Side-chain substitutions in a nanobody against a Rhodoplanes DUF59 protein

The target is a DUF59 domain-containing protein from Rhodoplanes, or possibly one domain of it.

Target sequence: MDDPHLLMALKDVLDPALGINIVDLGLVERARWTADGIEVEIALPPQCPASTPLLEQTRAVLDRRFPEARAIRIVRTERPWSLDRLTGPGLLALGSTDDDSDDPEPTIEASVLEAPGRSH

Starting nanobody: QVQLQESGGGLVQAGGSLRLSCKASGIIVSENIMTWYRQAPGKERELVALIDPDGEILTVDSVKGRFTISRDNVQNTVYLEMNNLKPEDTAVYYCNALDPSILLKYWGQGTQVTVSS

Predicted structure:
Amino acid sequence: MDDPHLLMALKDVLDPALGINIVDLGLVERARWTADGIEVEIALPPQCPASTPLLEQTRAVLDRRFPEARAIRIVRTERPWSLDRLTGPGLLALGSTDDDSDDPEPTIEASVLEAPGRSH
Amino acid sequence: QVQLQESGGGLVQAGGSLRLSCKASGIIVSENIMTWYRQAPGKERELVALIDPDGEILTVDSVKGRFTISRDNVQNTVYLEMNNLKPEDTAVYYCNALDPSILLKYWGQGTQVTVSS
């Protein structure tokens, strides 16, 4: 049974390439309080380059948000990822740019004026 | 080097049709979640349709029945067939690829679709 306050905090942990939090990506398999403190399981693809930064960010977020925890145990497991792991907000977030405010505005160029075969 | 090149946009009258293409290099379209997004002026980018490696398709309700996503694995190209176009479909349309094995995504530069009444 996952603790909703832990899940809320874990939404502060963003995948660095996708910019989507690990809860909405469906990477959190388990988040609970135990007798020893907090236990979180994060399931990532076997060769995912985000593994180390996600685990480090997860610890930093939990340390900041739950200073009362006697211990924080973060377990990385290997699991293929698929689209059905996304939450509704995660699916919507896939369309976001890495930074919505700093992209140069796209210029509409004459080279994109070609009509693809319109039929009547 | 991953590149996604959209084409097929343009100016069309309401009720008309367009077919967008996204030719990919550096990835294999059948191994990625391929998505069409659109962004109208002053609005956030929104999902339009996607096709995943298993061939499962999701299409948003506002375009369901009018827009169809497909892919051609030989040409390594994804398409968006747009029929019965409406002025509210006016936007820049972006191709996106997400590689589920490494959780990386790639964007094309976009193609403008303008639907006049």

The site is largely nonpolar. It includes the target's loop residues Leu18, Pro45, Pro49 and Trp81 and its helical residues Leu83, Leu94 and Gly95. The starting nanobody meets the loops mainly through CDR3, and the helical residues through CDR1, CDR2 and the framework. Numbering is sequential along each chain and follows no antibody scheme.

All structures and binding effects here come from computation, with none measured. Each mutant is made from the running best, initially the starting nanobody, and compared with it.

1. I102T is predicted to destabilize the complex. In the binder's CDR3, Ile102 rests against target Pro49, whereas the mutant has no reliable pose. Threonine is smaller and more polar, so lost nonpolar contact may be the cost in this sequence context. The starting nanobody remains the running best.

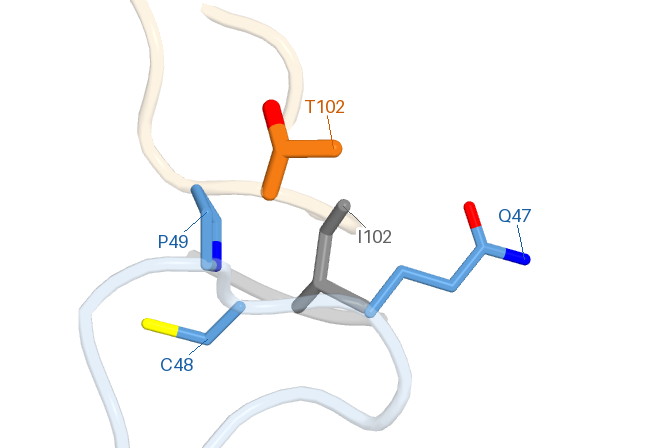
I102T near target Gln47, Cys48 and Pro49, with the old side chain gray, the new one orange and target residues blue. Throughout, dashed lines are the polar contacts of just the one model drawn; a bond that most other predictions lack is treated as absent in the text.

2. K105Q is expected to enhance affinity and becomes the running best. This CDR3 position keeps its contact with target Leu18 but gives up hydrogen bonds to the Leu94 and Ser96 backbone. The nanobody shifts, and its Leu98 leaves target Leu94. In exchange, framework Glu44 hydrogen-bonds to target Ser96, while framework Leu47 meets target Gly95 through packing and a backbone hydrogen bond. The neutral side chain may permit a better seating of the framework.

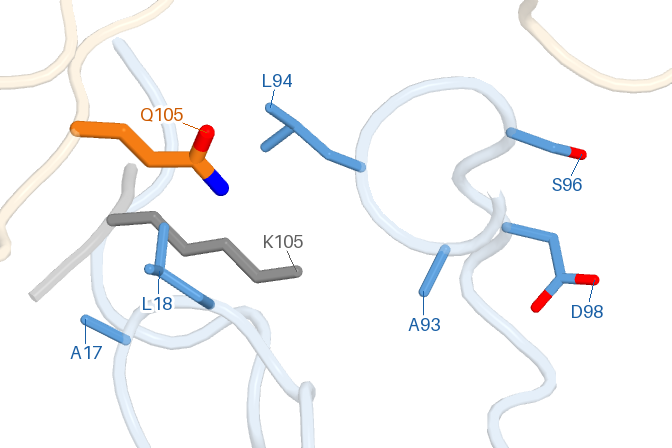
K105Q with target Ala17, Leu18, Leu94 and Ser96.

3. P100V+S101Q is much less likely to bind, by the model, and is discarded. Before substitution, CDR3 Pro100 lies against target Trp81, and Ser101 only grazes the target from Pro45 to Cys48. Afterward, no dependable pose emerges. Removing proline's ring could loosen the loop, but this pair cannot separate the two effects.

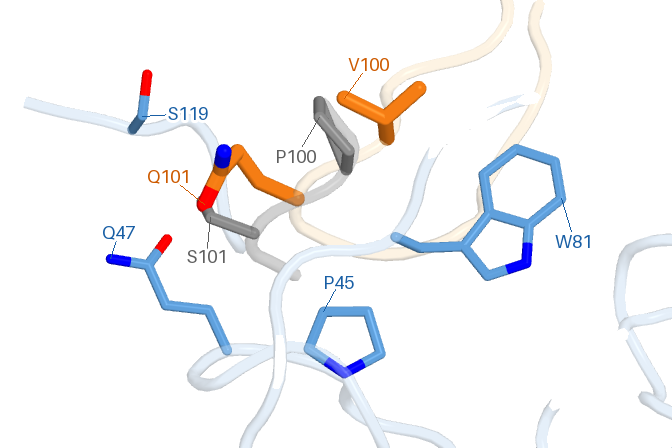
P100V+S101Q with target Pro45, Gln47 and Trp81.

4. S101Q+I102T is predicted to stabilize the complex, and both substitutions enter the running best. Binder Gln101 reaches target Pro80 and forms a backbone-to-backbone hydrogen bond with target Gln47. Thr102 retains isoleucine's contact with Gln47 but not with Pro49. Binder Pro100 trades packing against target Trp81 for a backbone hydrogen bond, suggesting that the loop settles differently. Neither substitution earns the credit alone, although the result points toward P100V as the liability in mutant 3.

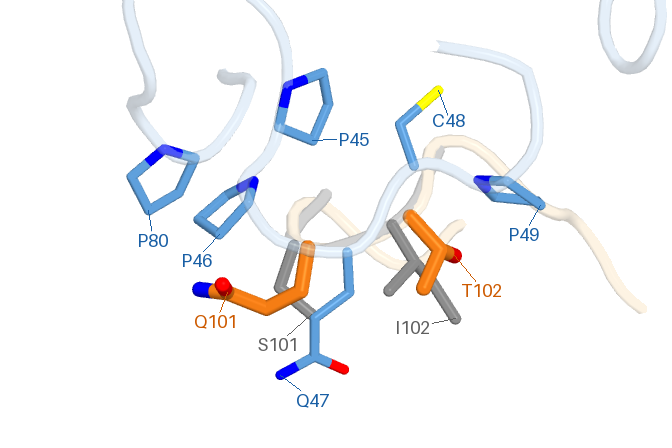
S101Q+I102T with target Pro46, Gln47, Pro49 and Pro80, the old binder superimposed on the new pose.

5. L50F is expected to reduce affinity sharply and is rejected. At this CDR2 position, both leucine and phenylalanine contact target Leu83. With the aromatic ring, however, the pose moves and binder Glu44 loses its hydrogen bond to target Ser96. The contact seems sensitive to shape as well as hydrophobicity.

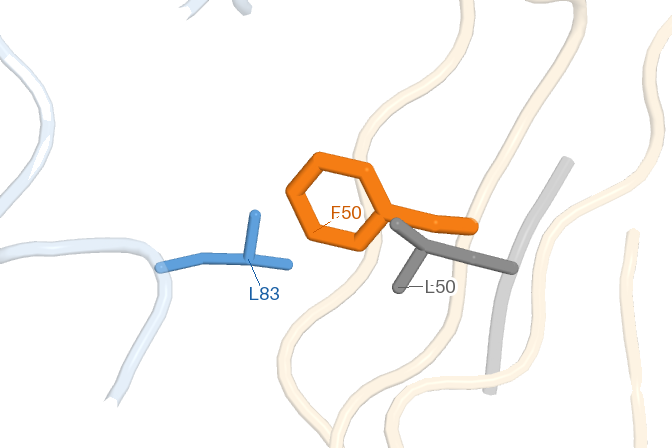
L50F beside target Leu83.

6. L58Y+L104V is predicted to destabilize the complex greatly, so neither substitution is kept. CDR2 Leu58 lies against target Leu91 and Leu113, whereas tyrosine finds no lasting partner. In CDR3, Val104 preserves leucine's contact with target Pro49. Binder Pro100 regains packing against target Trp81, but binder Glu44 loses its bond to target Ser96. The contacts cast more suspicion on position 58 without isolating it.

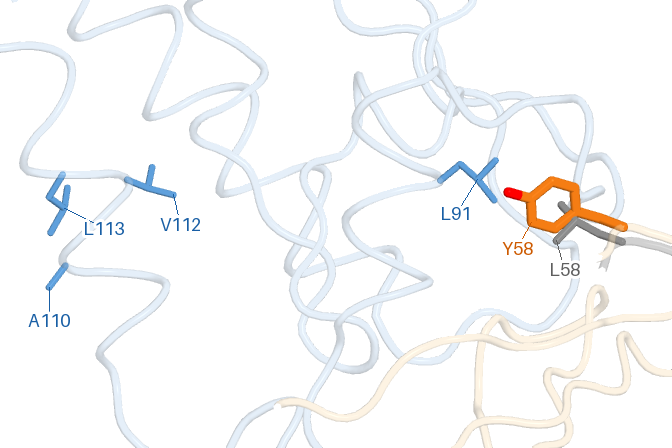
L58Y with target Leu91, Val112 and Leu113.

7. L50P is less likely to bind, by the model, and the running best stands. Proline still touches target Leu83, but the nanobody repositions. Binder Tyr37 and Gln101 gain contacts with target Gly95 and Pro46, respectively, while binder Leu103 leaves target Leu27. Since both replacements of Leu50 disturb the pose, leucine's size and flexibility probably help set the docking geometry.

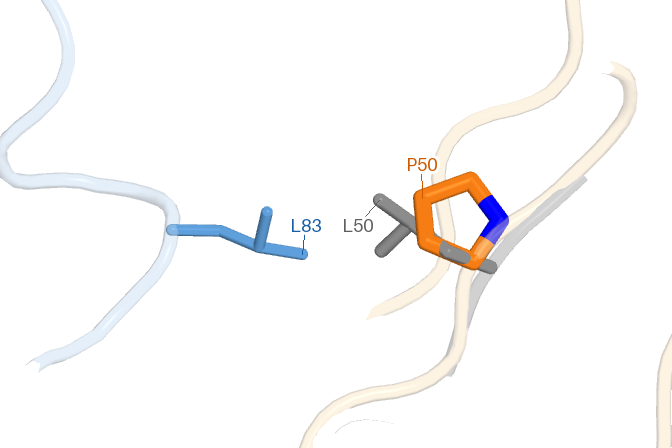
L50P beside target Leu83, the old binder superimposed on the new pose.

8. E56D leaves predicted affinity essentially unchanged and is not adopted. Neither acid makes a persistent target contact from this CDR2 position. Shortening the side chain while keeping its charge apparently matters little here.

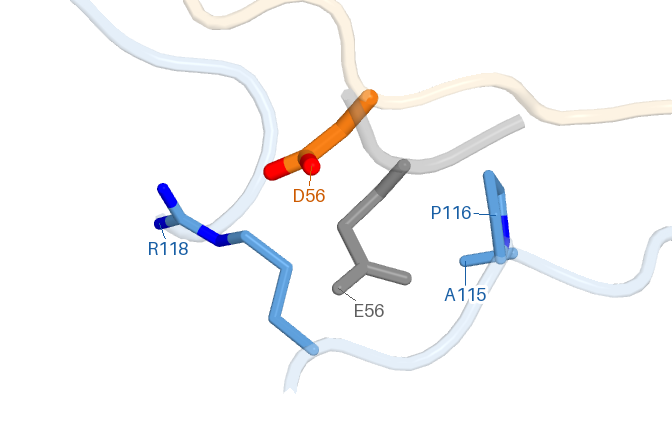
E56D with target Ala115, Pro116 and Arg118.

9. With I33Y+L103A, expected affinity falls steeply, and the pair is dropped. CDR1 Ile33 contacts target Trp81 and Leu83, while CDR3 Leu103 sits among target Leu27, Pro45 and Trp81. The mutant cannot be placed with confidence. Tyrosine may crowd one side of the tryptophan, alanine may leave a gap on another, or both may contribute.

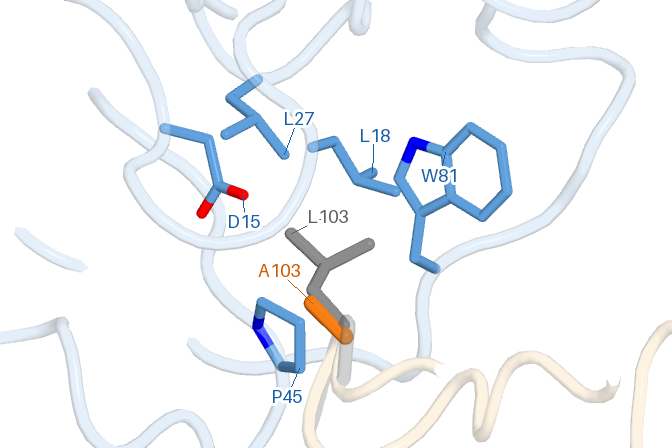
L103A with target Leu27, Pro45 and Trp81, the mutant superimposed on the earlier design's pose.

10. L58N is predicted to destabilize the complex and is not retained. Leucine's contacts with target Leu91 and Leu113 give way to a glancing approach to target Leu83. The pose shifts, and binder Glu44 again loses its bond to target Ser96. A short polar amide is probably a poor partner for these leucines.

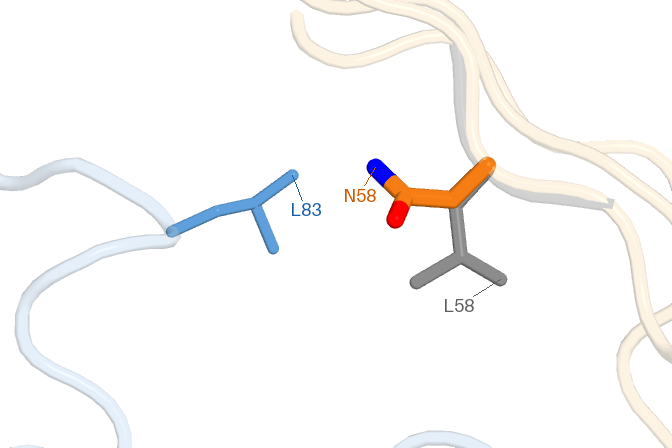
L58N near target Leu83, the old binder superimposed on the new pose.

11. Q105V is expected to reduce affinity, so glutamine stays. Valine maintains the contact with target Leu18, yet the nanobody moves and its Leu58 separates from target Leu91. The local contacts do not explain the decline, but comparison with mutant 2 suggests that simply removing lysine's charge is not the whole story.

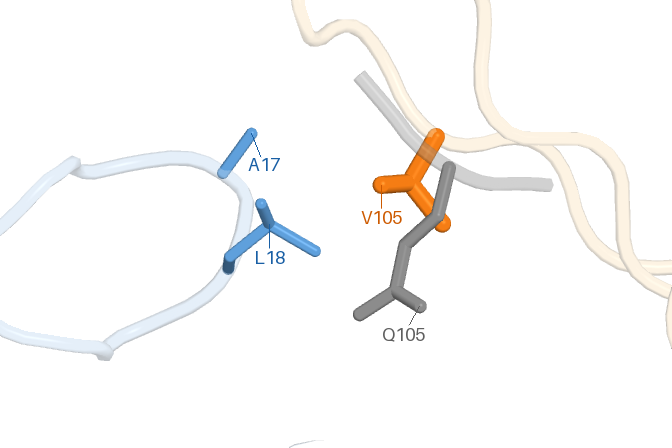
Q105V with target Ala17 and Leu18.

12. L103I makes binding far less likely, by the model, and is rejected. Leucine's fit among target Leu27, Pro45 and Trp81 is replaced by no credible pose. Isoleucine has the same size and similar hydrophobicity but branches nearer the backbone, so this pocket appears to discriminate by shape.

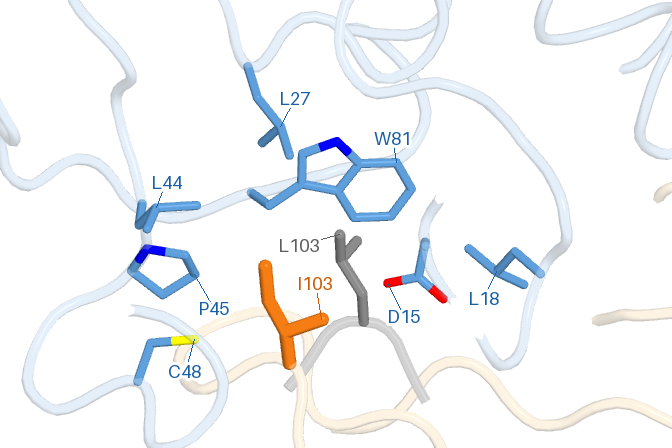
L103I among target Leu18, Leu27, Pro45 and Trp81.

13. L58I+T102L is predicted to destabilize the complex, leaving the running best unchanged. Binder Ile58 loses target Leu91 and Leu113 and only brushes Leu83. Binder Leu102 adds target Pro49 to the Gln47 contact. In the shifted pose, binder Tyr37 and Pro100 gain packing against target Gly95 and Trp81. However, the backbone hydrogen bonds of binder Pro100 and Gln101 disappear, as does Gln101's contact with target Pro80. The added packing seems insufficient compensation, and either substitution could be responsible.

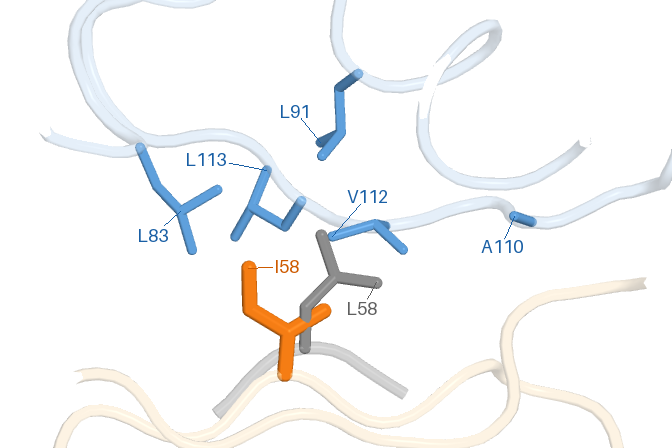
L58I with target Leu83, Leu91 and Leu113.

14. L98I is expected to enhance affinity and joins the running best. At the base of CDR3, isoleucine touches target Leu18 and Trp81 just as leucine does. The difference appears at binder Leu103, which gains target Asp15 and Leu18 and releases Leu27. Branching near the backbone at position 98 may adjust the loop so that Leu103 sits better.

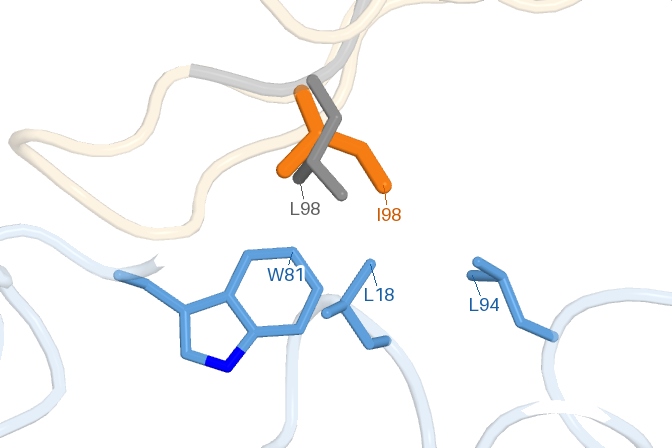
L98I with target Leu18, Trp81 and Leu94.

15. L103N is predicted to destabilize the complex severely and is discarded. Leucine contacts target Asp15, Leu18 and Trp81, while the asparagine mutant has no well-defined pose. Asparagine roughly resembles leucine in outline, but burying its amide in a mostly nonpolar pocket is probably costly. This position appears to need both shape and hydrophobicity.

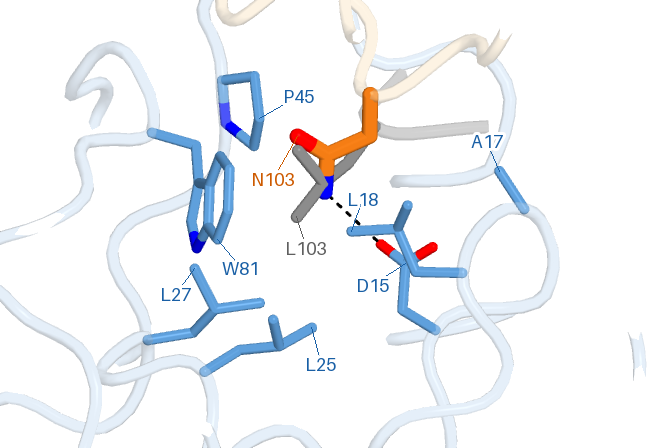
L103N among target Asp15, Leu18 and Trp81.

16. P100F is much less likely to bind, by the model, and proline is retained. Binder Pro100 forms a backbone hydrogen bond with target Trp81, but phenylalanine yields no trustworthy pose. As with the valine in mutant 3, losing proline's constraint may disorder CDR3, and the bulky ring could add crowding.

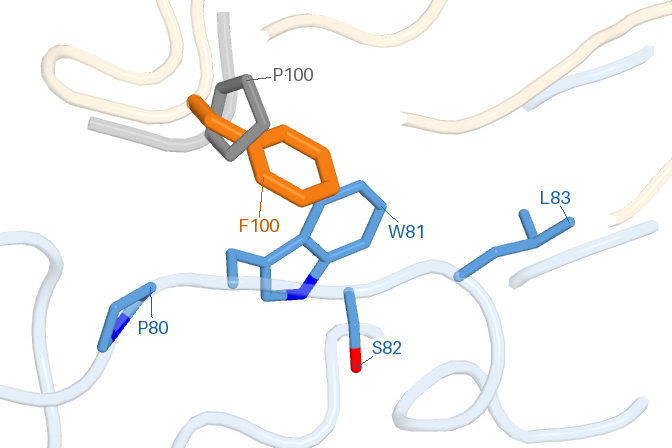
P100F with target Pro80, Trp81, Ser82 and Leu83.

The overall best is mutant 14, which carries L98I+S101Q+I102T+K105Q. It has a confidently modelled interface and is predicted to bind far better than the starting nanobody.

Final nanobody: QVQLQESGGGLVQAGGSLRLSCKASGIIVSENIMTWYRQAPGKERELVALIDPDGEILTVDSVKGRFTISRDNVQNTVYLEMNNLKPEDTAVYYCNAIDPQTLLQYWGQGTQVTVSS

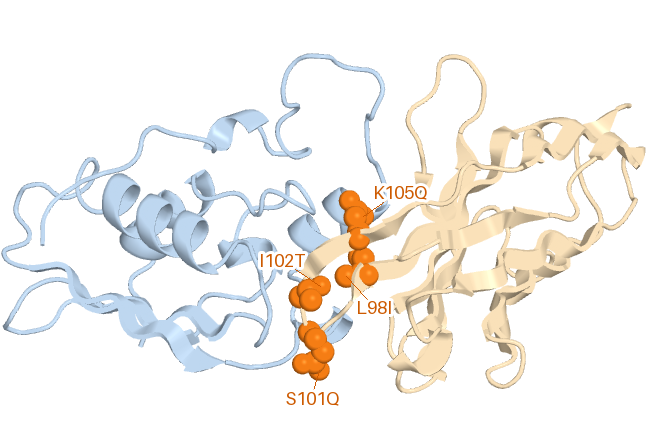
The whole final complex, with the target pale blue, the binder pale orange and side chains that differ from the start as orange spheres.

The predictions favor closely fitted aliphatic side chains around target Leu18 and Trp81. Binder Leu103 and Ile98 contact both, and Ile33 adds to the Trp81 contact. CDR3 fares best with Pro100 and the Gln101–Thr102 pair, which provide backbone hydrogen bonds to target Trp81 and Gln47. At binder position 105, glutamine is preferred to lysine or valine, and in the final model it touches target Leu18 and hydrogen-bonds to the Ala17 backbone.

Beyond CDR3, the predictions favor leucines at binder positions 50 and 58, facing target Leu83 and Leu91. Framework Tyr37, Leu47, Glu44 and Arg45 hydrogen-bond to target Leu94, Gly95, Ser96 and Thr97, respectively, although binder Glu44 also lies near the like charge of target Asp98. The changes to avoid, by the model, are polar or differently branched residues at 103, replacement of Pro100, rings at 50, and substitutions at 58 that forfeit the contact with target Leu91.